# Fitting a nanobody to a YARHG domain

Burying a charged side chain costs water contacts that a partner has to replace, while burying a greasy one pays best when the shapes match. This site poses both problems, with arginines and aspartates lying beside nonpolar stretches of helix. The target is a YARHG domain-containing protein from Cyanobacteriota, and the binder is a 122-residue nanobody.

Target sequence: MEGKSDFELDVLRNSVFARYGRRFDRTDLQAYFDSQTWYEPRYSPSQFPNNQLTDLEKSNAQFILDYQKNQ

Starting nanobody: QVQLQESGGGSVQAGGSLKLSCAASGRIRLLYLMGWFRQAPGQDREFVATIELDGGTNYADSVKGRFTISRDNAKNTGYLQMNSLKPEDTAVYYCAATTRIFAKSQEDYDYWGQGTQVTVSS

The two are predicted to dock like this:
């Protein structure tokens, strides 16, 4: 976590969504994930089922956001 | 710690437009969700729209295509553009916000504004 830019943290936080095929309205995030060979977009943000995420994945995303707000 | 203040409410004729604003102040934390709820007389408070820090939006079916939620993160301000207003849109509109990524219901929102009246006459 230390030494990462705000954008790198935004990507890390959003990687749990991208893993399950969520699209992103932020064009920089969408472009980043479109460049990843493993990324298979399936859902708009409004249609993404959050219940595909495990509790650990949810906690990790929340932890990264909490880290960012304390910076 | 965070205070939310709505503005932009008022009265319009059916078919009209209004834009609500919600300014966050105080010790601002990253507000992941900013959203709007509304309560008509004699009704429970209901969800209208929400927007994520990173731009994802959700709308109640009753307002899809007519309302647009947006936010300006540099100003910590959220907006609700309301077009094609109908008398059934008459309500007190509340801004709400939370730092939680995975909020499911209004109970998960930590911060609430005082509400602004929107009245749509036929």
């Amino acid at each position: 976590m230390e030494g990462k830019s705000d954008f790198e943290l935004d990507v890390l936080r959003n990687s749990v969504f991208a893993r399950y095929g969520r699209r992103f309205d932020r064009t920089d995030l969408q472009a980043y994930f479109d460049s990843q060979t493993w990324y298979e977009p399936r859902y708009s943000p409004s249609q993404f089922p959050n219940n595909q995420l495990t509790d650990l994945e949810k906690s990790n995303a929340q932890f990264i956001l909490d880290y960012q707000k304390n910076q | 710690q965070v205070q939310l203040q709505e503005s932009g409410g008022g009265s319009v004729q059916a078919g009209g437009s209004l834009k609500l604003s919600c300014a966050a102040s105080g010790r601002i934390r990253l507000l992941y969700l900013m959203g709007w709820f509304r309560q008509a007389p004699g009704q429970d408070r209901e969800f209208v729209a929400t927007i994520e820090l990173d731009g994802g939006t959700n709308y109640a079916d009753s307002v899809k295509g007519r309302f647009t939620i947006s936010r300006d993160n540099a100003k910590n301000t959220g907006y609700l553009q309301m077009n094609s207003l109908k008398p059934e849109d008459t309500a007190v509109y509340y801004c709400a916000a939370t730092t939680r990524i995975f909020a499911k219901s209004q109970e998960d929102y930590d911060y609430w504004g005082q509400g602004t009246q929107v009245t749509v006459s036929s």

Every structure here is modelled, and every effect on binding is a computed judgement of the interface, not a measurement. Residues are numbered sequentially along each chain, without an antibody numbering scheme. Each variant is built on the baseline, the best design so far, and its replacements carry forward only if it ranks higher.

## The CDR2 acids and the CDR1 edge

Q: Does E52D raise predicted binding?

A: No, it lowers it sharply. Binder position 52, in CDR2, forms a salt bridge with target R22 as either acid. Over in CDR1, however, R29 loses target K69 and L30 loses target L65. The shorter aspartate may keep its bridge by shifting the nanobody.

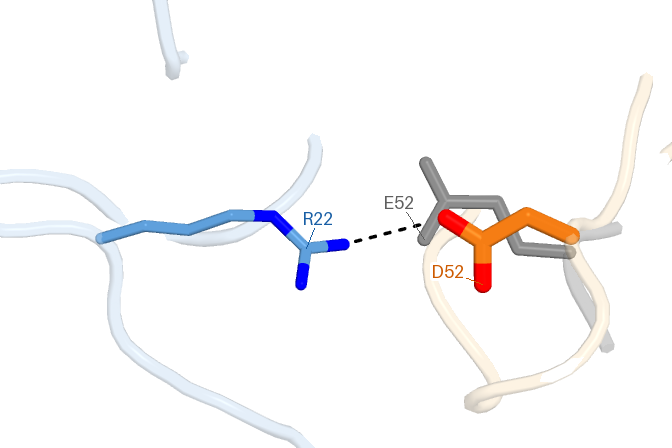
E52D beside target R22, with the old side chain gray, the new one orange and target residues blue. Throughout, dashed lines are the polar contacts of just the one model drawn; a bond that most other predictions lack is treated as absent in the text.

Q: Is L30F a favourable change?

A: It is predicted to be neutral, so the baseline stands. In CDR1, L30 lies against target L65, Q68 and K69, whereas F30 keeps only K69. The larger ring may compensate for the narrower footprint.

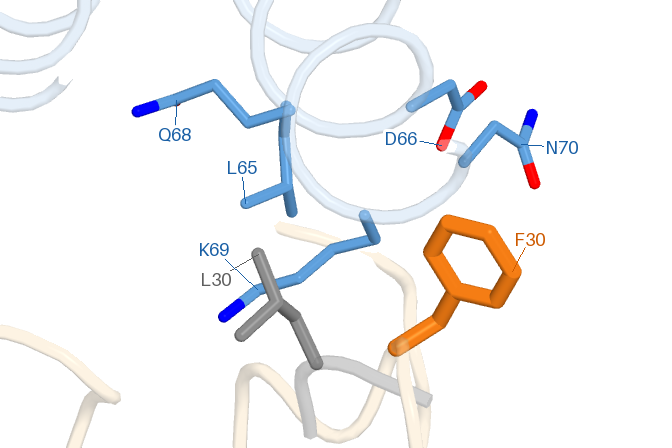
L30F with target L65, D66, Q68, K69 and N70.

Q: Following L30F+Y32A+G56R+T57S, how does the binder compare with the baseline?

A: It is predicted to bind far worse. In CDR2, R56 gains hydrogen bonds to target N50 and the backbone of P45 and F48, but brings its positive charge near target R22. S57 stays peripheral. CDR1 loosens: F30 and A32 give up the packing on target L65, and R29 leaves target K69. Those losses and the charge repulsion plausibly outweigh the new bonds.

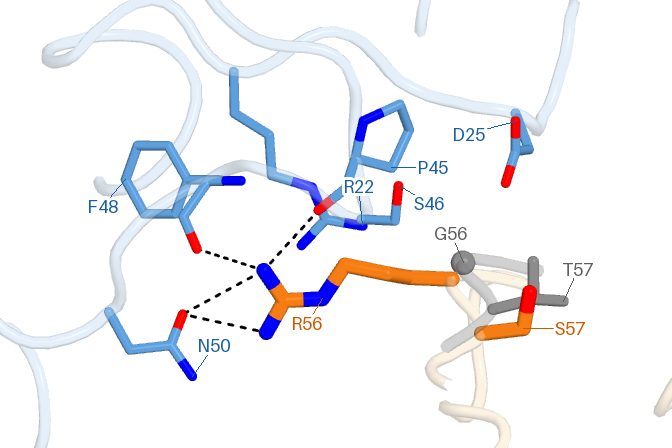
G56R and T57S with target R22, D25, P45, S46, F48 and N50.

Q: Which binds more tightly, D54E+N58Y+T99L or the baseline?

A: The baseline, by a clear predicted margin. In CDR2, E54 preserves the salt bridges to target R13 and R26 but drops the hydrogen bond to target N14. Binder Y58 reaches target S46 and the P45 backbone, and L99 in CDR3 adds packing on target K69. With gains alongside one lost bond, the contacts don't readily explain the decline.

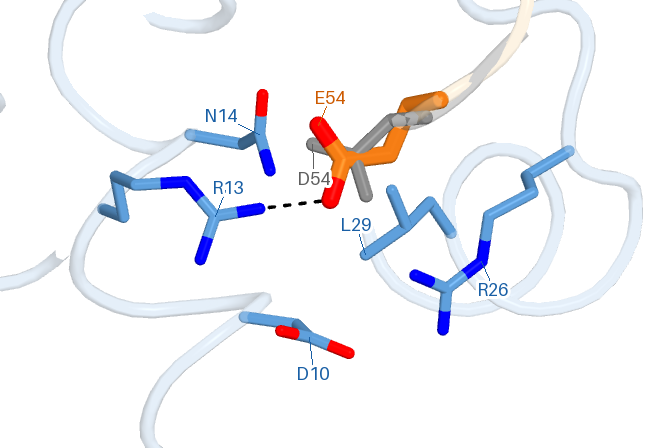
D54E with target D10, R13, N14, R26 and L29.

## CDR3 against the helices

Q: Does R29E+I101M+F102H gain affinity?

A: No, predicted affinity falls steeply, and the model finds no reliable pose. In the baseline, binder I101 sits against target R13, A61, Q62 and L65, while F102 covers target F17, N50, L53, K58 and A61. Flexible methionine and polar histidine may fill this surface poorly, though reversing the charge of binder R29 could also contribute.

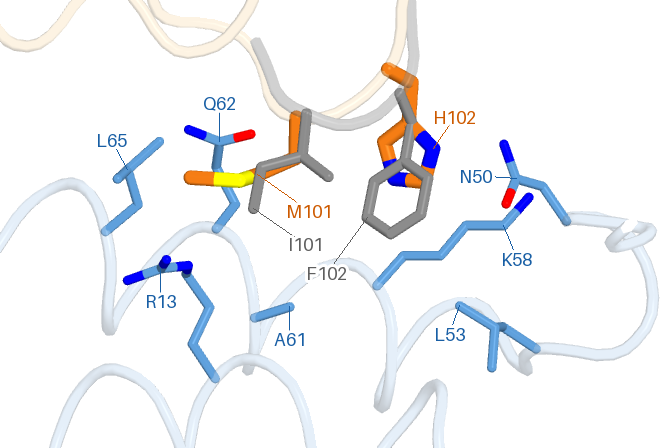
I101M and F102H, laid onto the baseline pose, with target R13, N50, L53, K58, A61, Q62 and L65.

Q: Would E52P+D54N+R100Y+I101Q bind more weakly or more strongly?

A: Much more weakly, by prediction, with no dependable placement. Binder R100 only grazed target Q62, but the other replacements remove both CDR2 acids that paired with target arginines and put a polar amide in place of I101. Any of these could be costly.

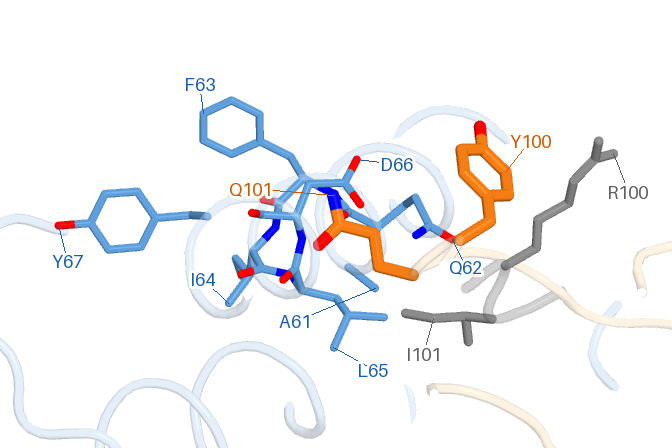
I101Q and R100Y, laid onto the baseline pose, with target A61, Q62, F63, I64, L65, D66 and Y67.

## The CDR2 turn

Q: Does G55N+G56Y+R100Q raise binding?

A: No, predicted binding drops a long way. Binder Y56 gains packing on target P45 and S46, while N55 and Q100 remain as marginal as the residues they replace. The contacts leave this unexplained, though the turn may need a glycine's backbone freedom.

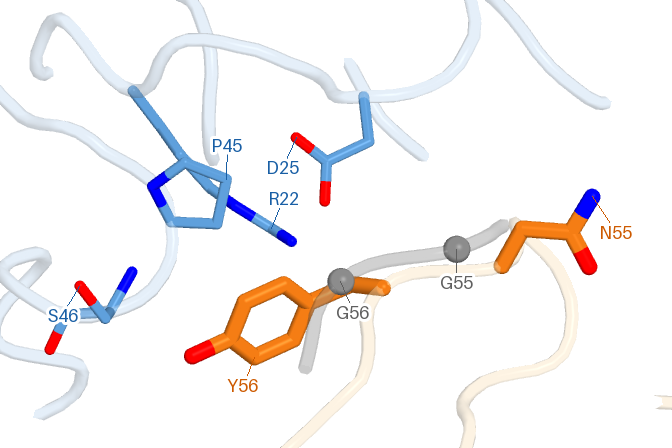
G56Y and G55N with target R22, D25, P45 and S46.

Q: Is L53F+D54Y+G55R favourable?

A: No, it is computed to be highly unfavourable, and the pose is uncertain. Binder L53 and G55 had little contact to lose, but D54 bridged target R13 and R26. Removing that acid and adding an arginine next door probably suits this positive patch badly.

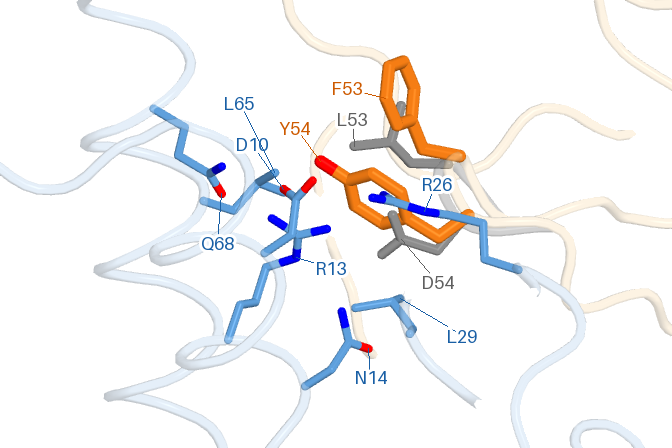
D54Y and L53F, laid onto the baseline pose, with target D10, R13, N14, R26, L29, L65 and Q68.

## Around target L65

Q: Following L53F+I101W+F102Y, how does binding compare?

A: It is predicted to be far worse, with no convincing complex. All these replacements add bulk. Binder I101 and F102 already sit against the target helices, so tryptophan and an extra hydroxyl may not fit.

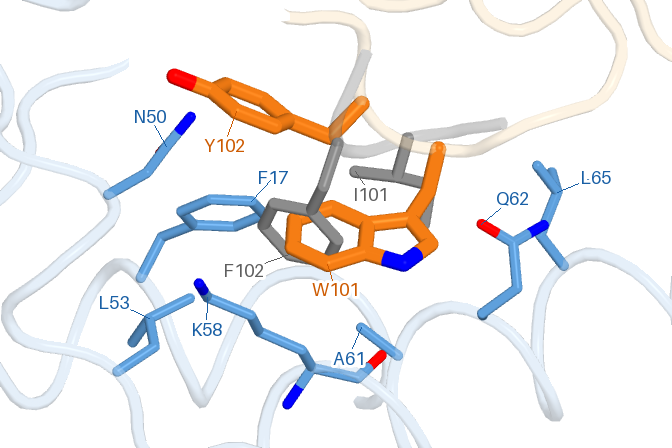
I101W and F102Y, laid onto the baseline pose, with target F17, N50, L53, K58, A61, Q62 and L65.

Q: Which binds more tightly, L30F+Y32V+I101F or the baseline?

A: The baseline, by a wide computed margin, and the variant cannot be placed reliably. Each of the original binder residues touched target L65. Since L30F alone is tolerated, suspicion falls on the smaller V32, the bulkier F101 or the combination.

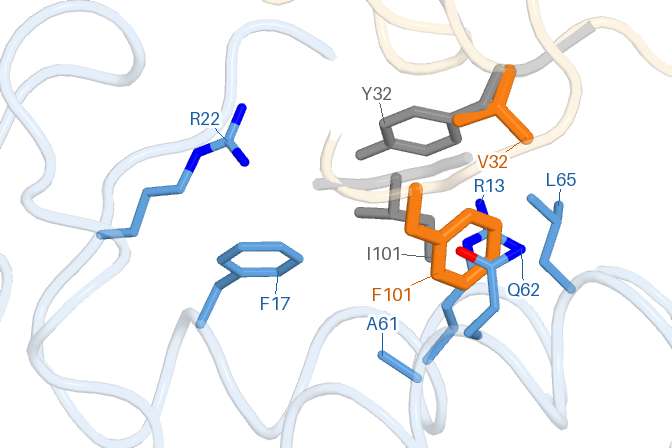
I101F and Y32V, laid onto the baseline pose, with target R13, F17, R22, A61, Q62 and L65.

## Salt bridges and the surrounding loops

Q: Does E52D+R100N+Q106E gain affinity?

A: No, predicted affinity is greatly reduced. Binder D52 still pairs with target R22, and L30 again slips off target L65. In CDR3, N100 only brushes the target and E106 makes no lasting contact. The result resembles E52D alone.

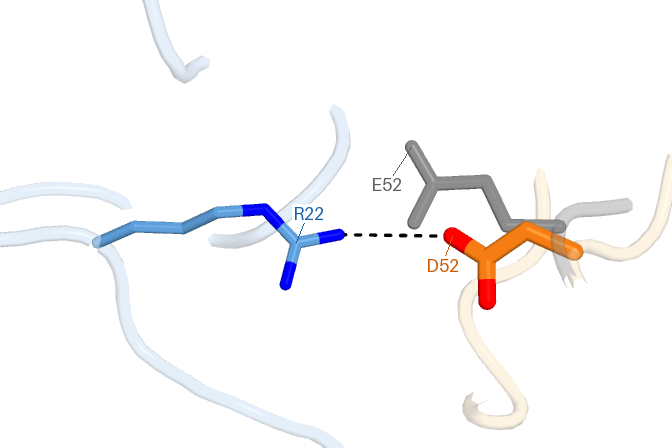
E52D beside target R22.

Q: Would L30F+D54E+T99L bind more weakly or more strongly?

A: More strongly, according to the model, and it becomes the baseline. Binder F30 now spans target L65, Q68 and K69. L99 packs on target K69 while keeping the backbone hydrogen bond to Q62, and binder R29 gains target Q71 and a hydrogen bond to the Q68 backbone. E54 holds its salt bridges but loses target N14 and L29.

D54E and T99L lost ground when combined with N58Y, and L30F alone was neutral. The benefit therefore seems to lie in the combination, perhaps through better seating of CDR1 on the target's terminal helix.

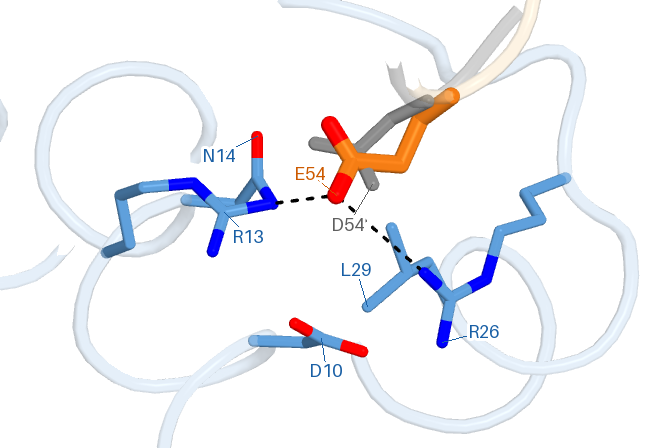
D54E with target D10, R13, N14, R26 and L29.

Q: Does R29G+E54G+R100S+I101M raise binding?

A: No, predicted binding collapses and no trustworthy pose emerges. The glycines remove the side chains that reached target Q68, K69 and Q71 from CDR1 and target R13 and R26 from CDR2. With binder I101 also replaced and R100 trimmed, no single cause can be picked out.

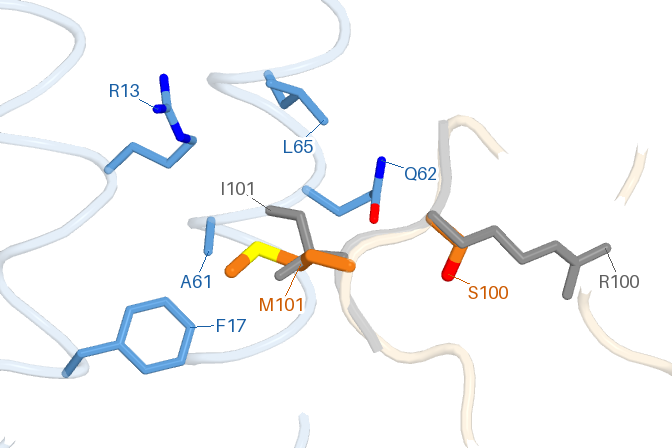
I101M and R100S, laid onto the baseline pose, with target R13, F17, A61, Q62 and L65.

Q: Is R29K+Y32L+T57R+R100S favourable?

A: No, the prediction is strongly unfavourable, and the binder's placement is unclear. Lysine keeps the charge of binder R29 but lacks its broad hydrogen-bonding head, and leucine removes the ring that rested on target L65. Binder positions 57 and 100 had only glancing contacts, though their charge changes could matter too.

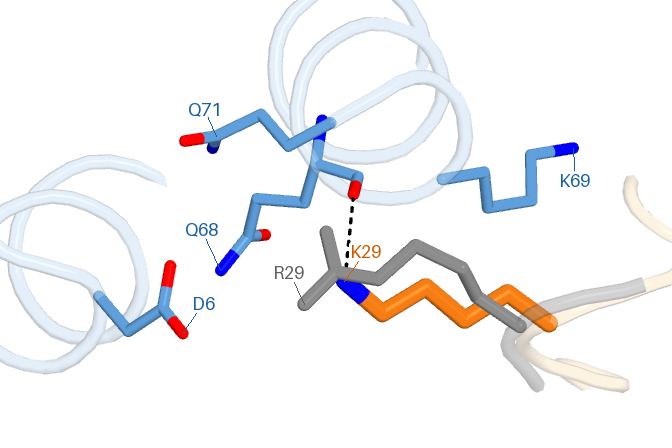
R29K with target D6, Q68, K69 and Q71.

## CDR2 beside target R22 and P45

Q: Following G56S, how does the binder compare with the baseline?

A: It is predicted to bind better, and S56 carries forward. The glycine only skimmed target R22, D25 and P45. Serine hydrogen-bonds to R22 and D25 and rests against P45. A small hydroxyl can both donate and accept, which likely suits this mixed-charge spot. Arginine and tyrosine here appeared only in losing combinations.

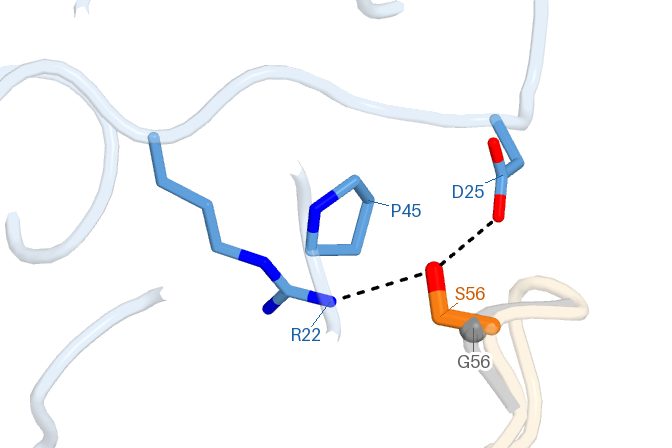
G56S with target R22, D25 and P45.

Q: Which binds more tightly, E52D+T57S+N58Y+S105G or the baseline?

A: The variant is predicted to, and it becomes the baseline. Binder N58 hardly reached target S46, whereas Y58 packs on P45 and S46 and hydrogen-bonds to target R22. Binder S56 gives up its own bond to R22, while D52 keeps the salt bridge. S57 remains peripheral, and G105 in CDR3 has no stable contact.

E52D and N58Y both featured in earlier losses, yet here CDR1 keeps its contacts. The revised surroundings may accommodate them, but no replacement can be credited alone.

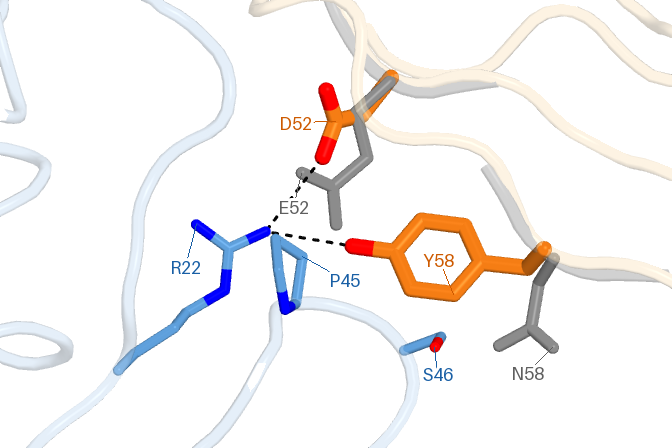
N58Y and E52D with target R22, P45 and S46.

## What this target wants

That last variant is the best overall, with a confidently modelled interface and predicted binding far above the start. It carries L30F+E52D+D54E+G56S+T57S+N58Y+T99L+S105G.

Final nanobody: QVQLQESGGGSVQAGGSLKLSCAASGRIRFLYLMGWFRQAPGQDREFVATIDLEGSSYYADSVKGRFTISRDNAKNTGYLQMNSLKPEDTAVYYCAATLRIFAKGQEDYDYWGQGTQVTVSS

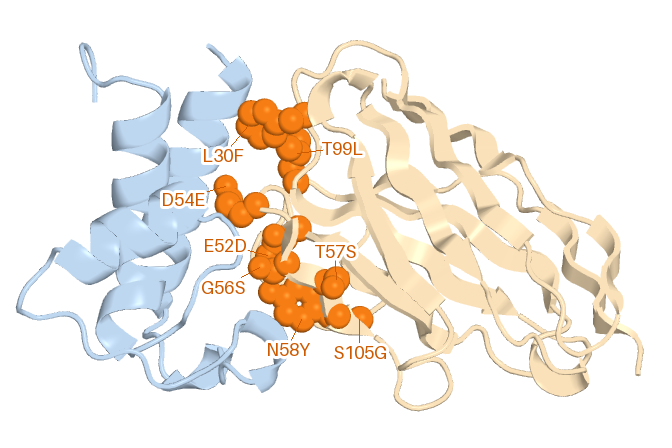
The final complex, with the target pale blue, the binder pale orange and side chains that differ from the start as orange spheres.

The predictions favor keeping nonpolar I101 and F102 in CDR3, against the helical surface around target F17, A61 and L65. Every variant replacing either lost a reliable pose, though always with other replacements present.

In CDR2, they favor acids at binder 52 and 54, facing target R22 and the R13/R26 pair, with the preferred length depending on context. A small hydroxyl at binder 56 is the only gain shown in isolation, and tyrosine at 58 fits beside it in the best design.

Along the target's terminal helix, they favor binder R29 and Y32, with hydrophobic side chains at 30 and 99 covering target L65 and K69. They argue against neutralizing the CDR2 acids, adding arginine to that loop, putting bulkier or more polar residues at 101 and 102, and loosening CDR1 from target L65.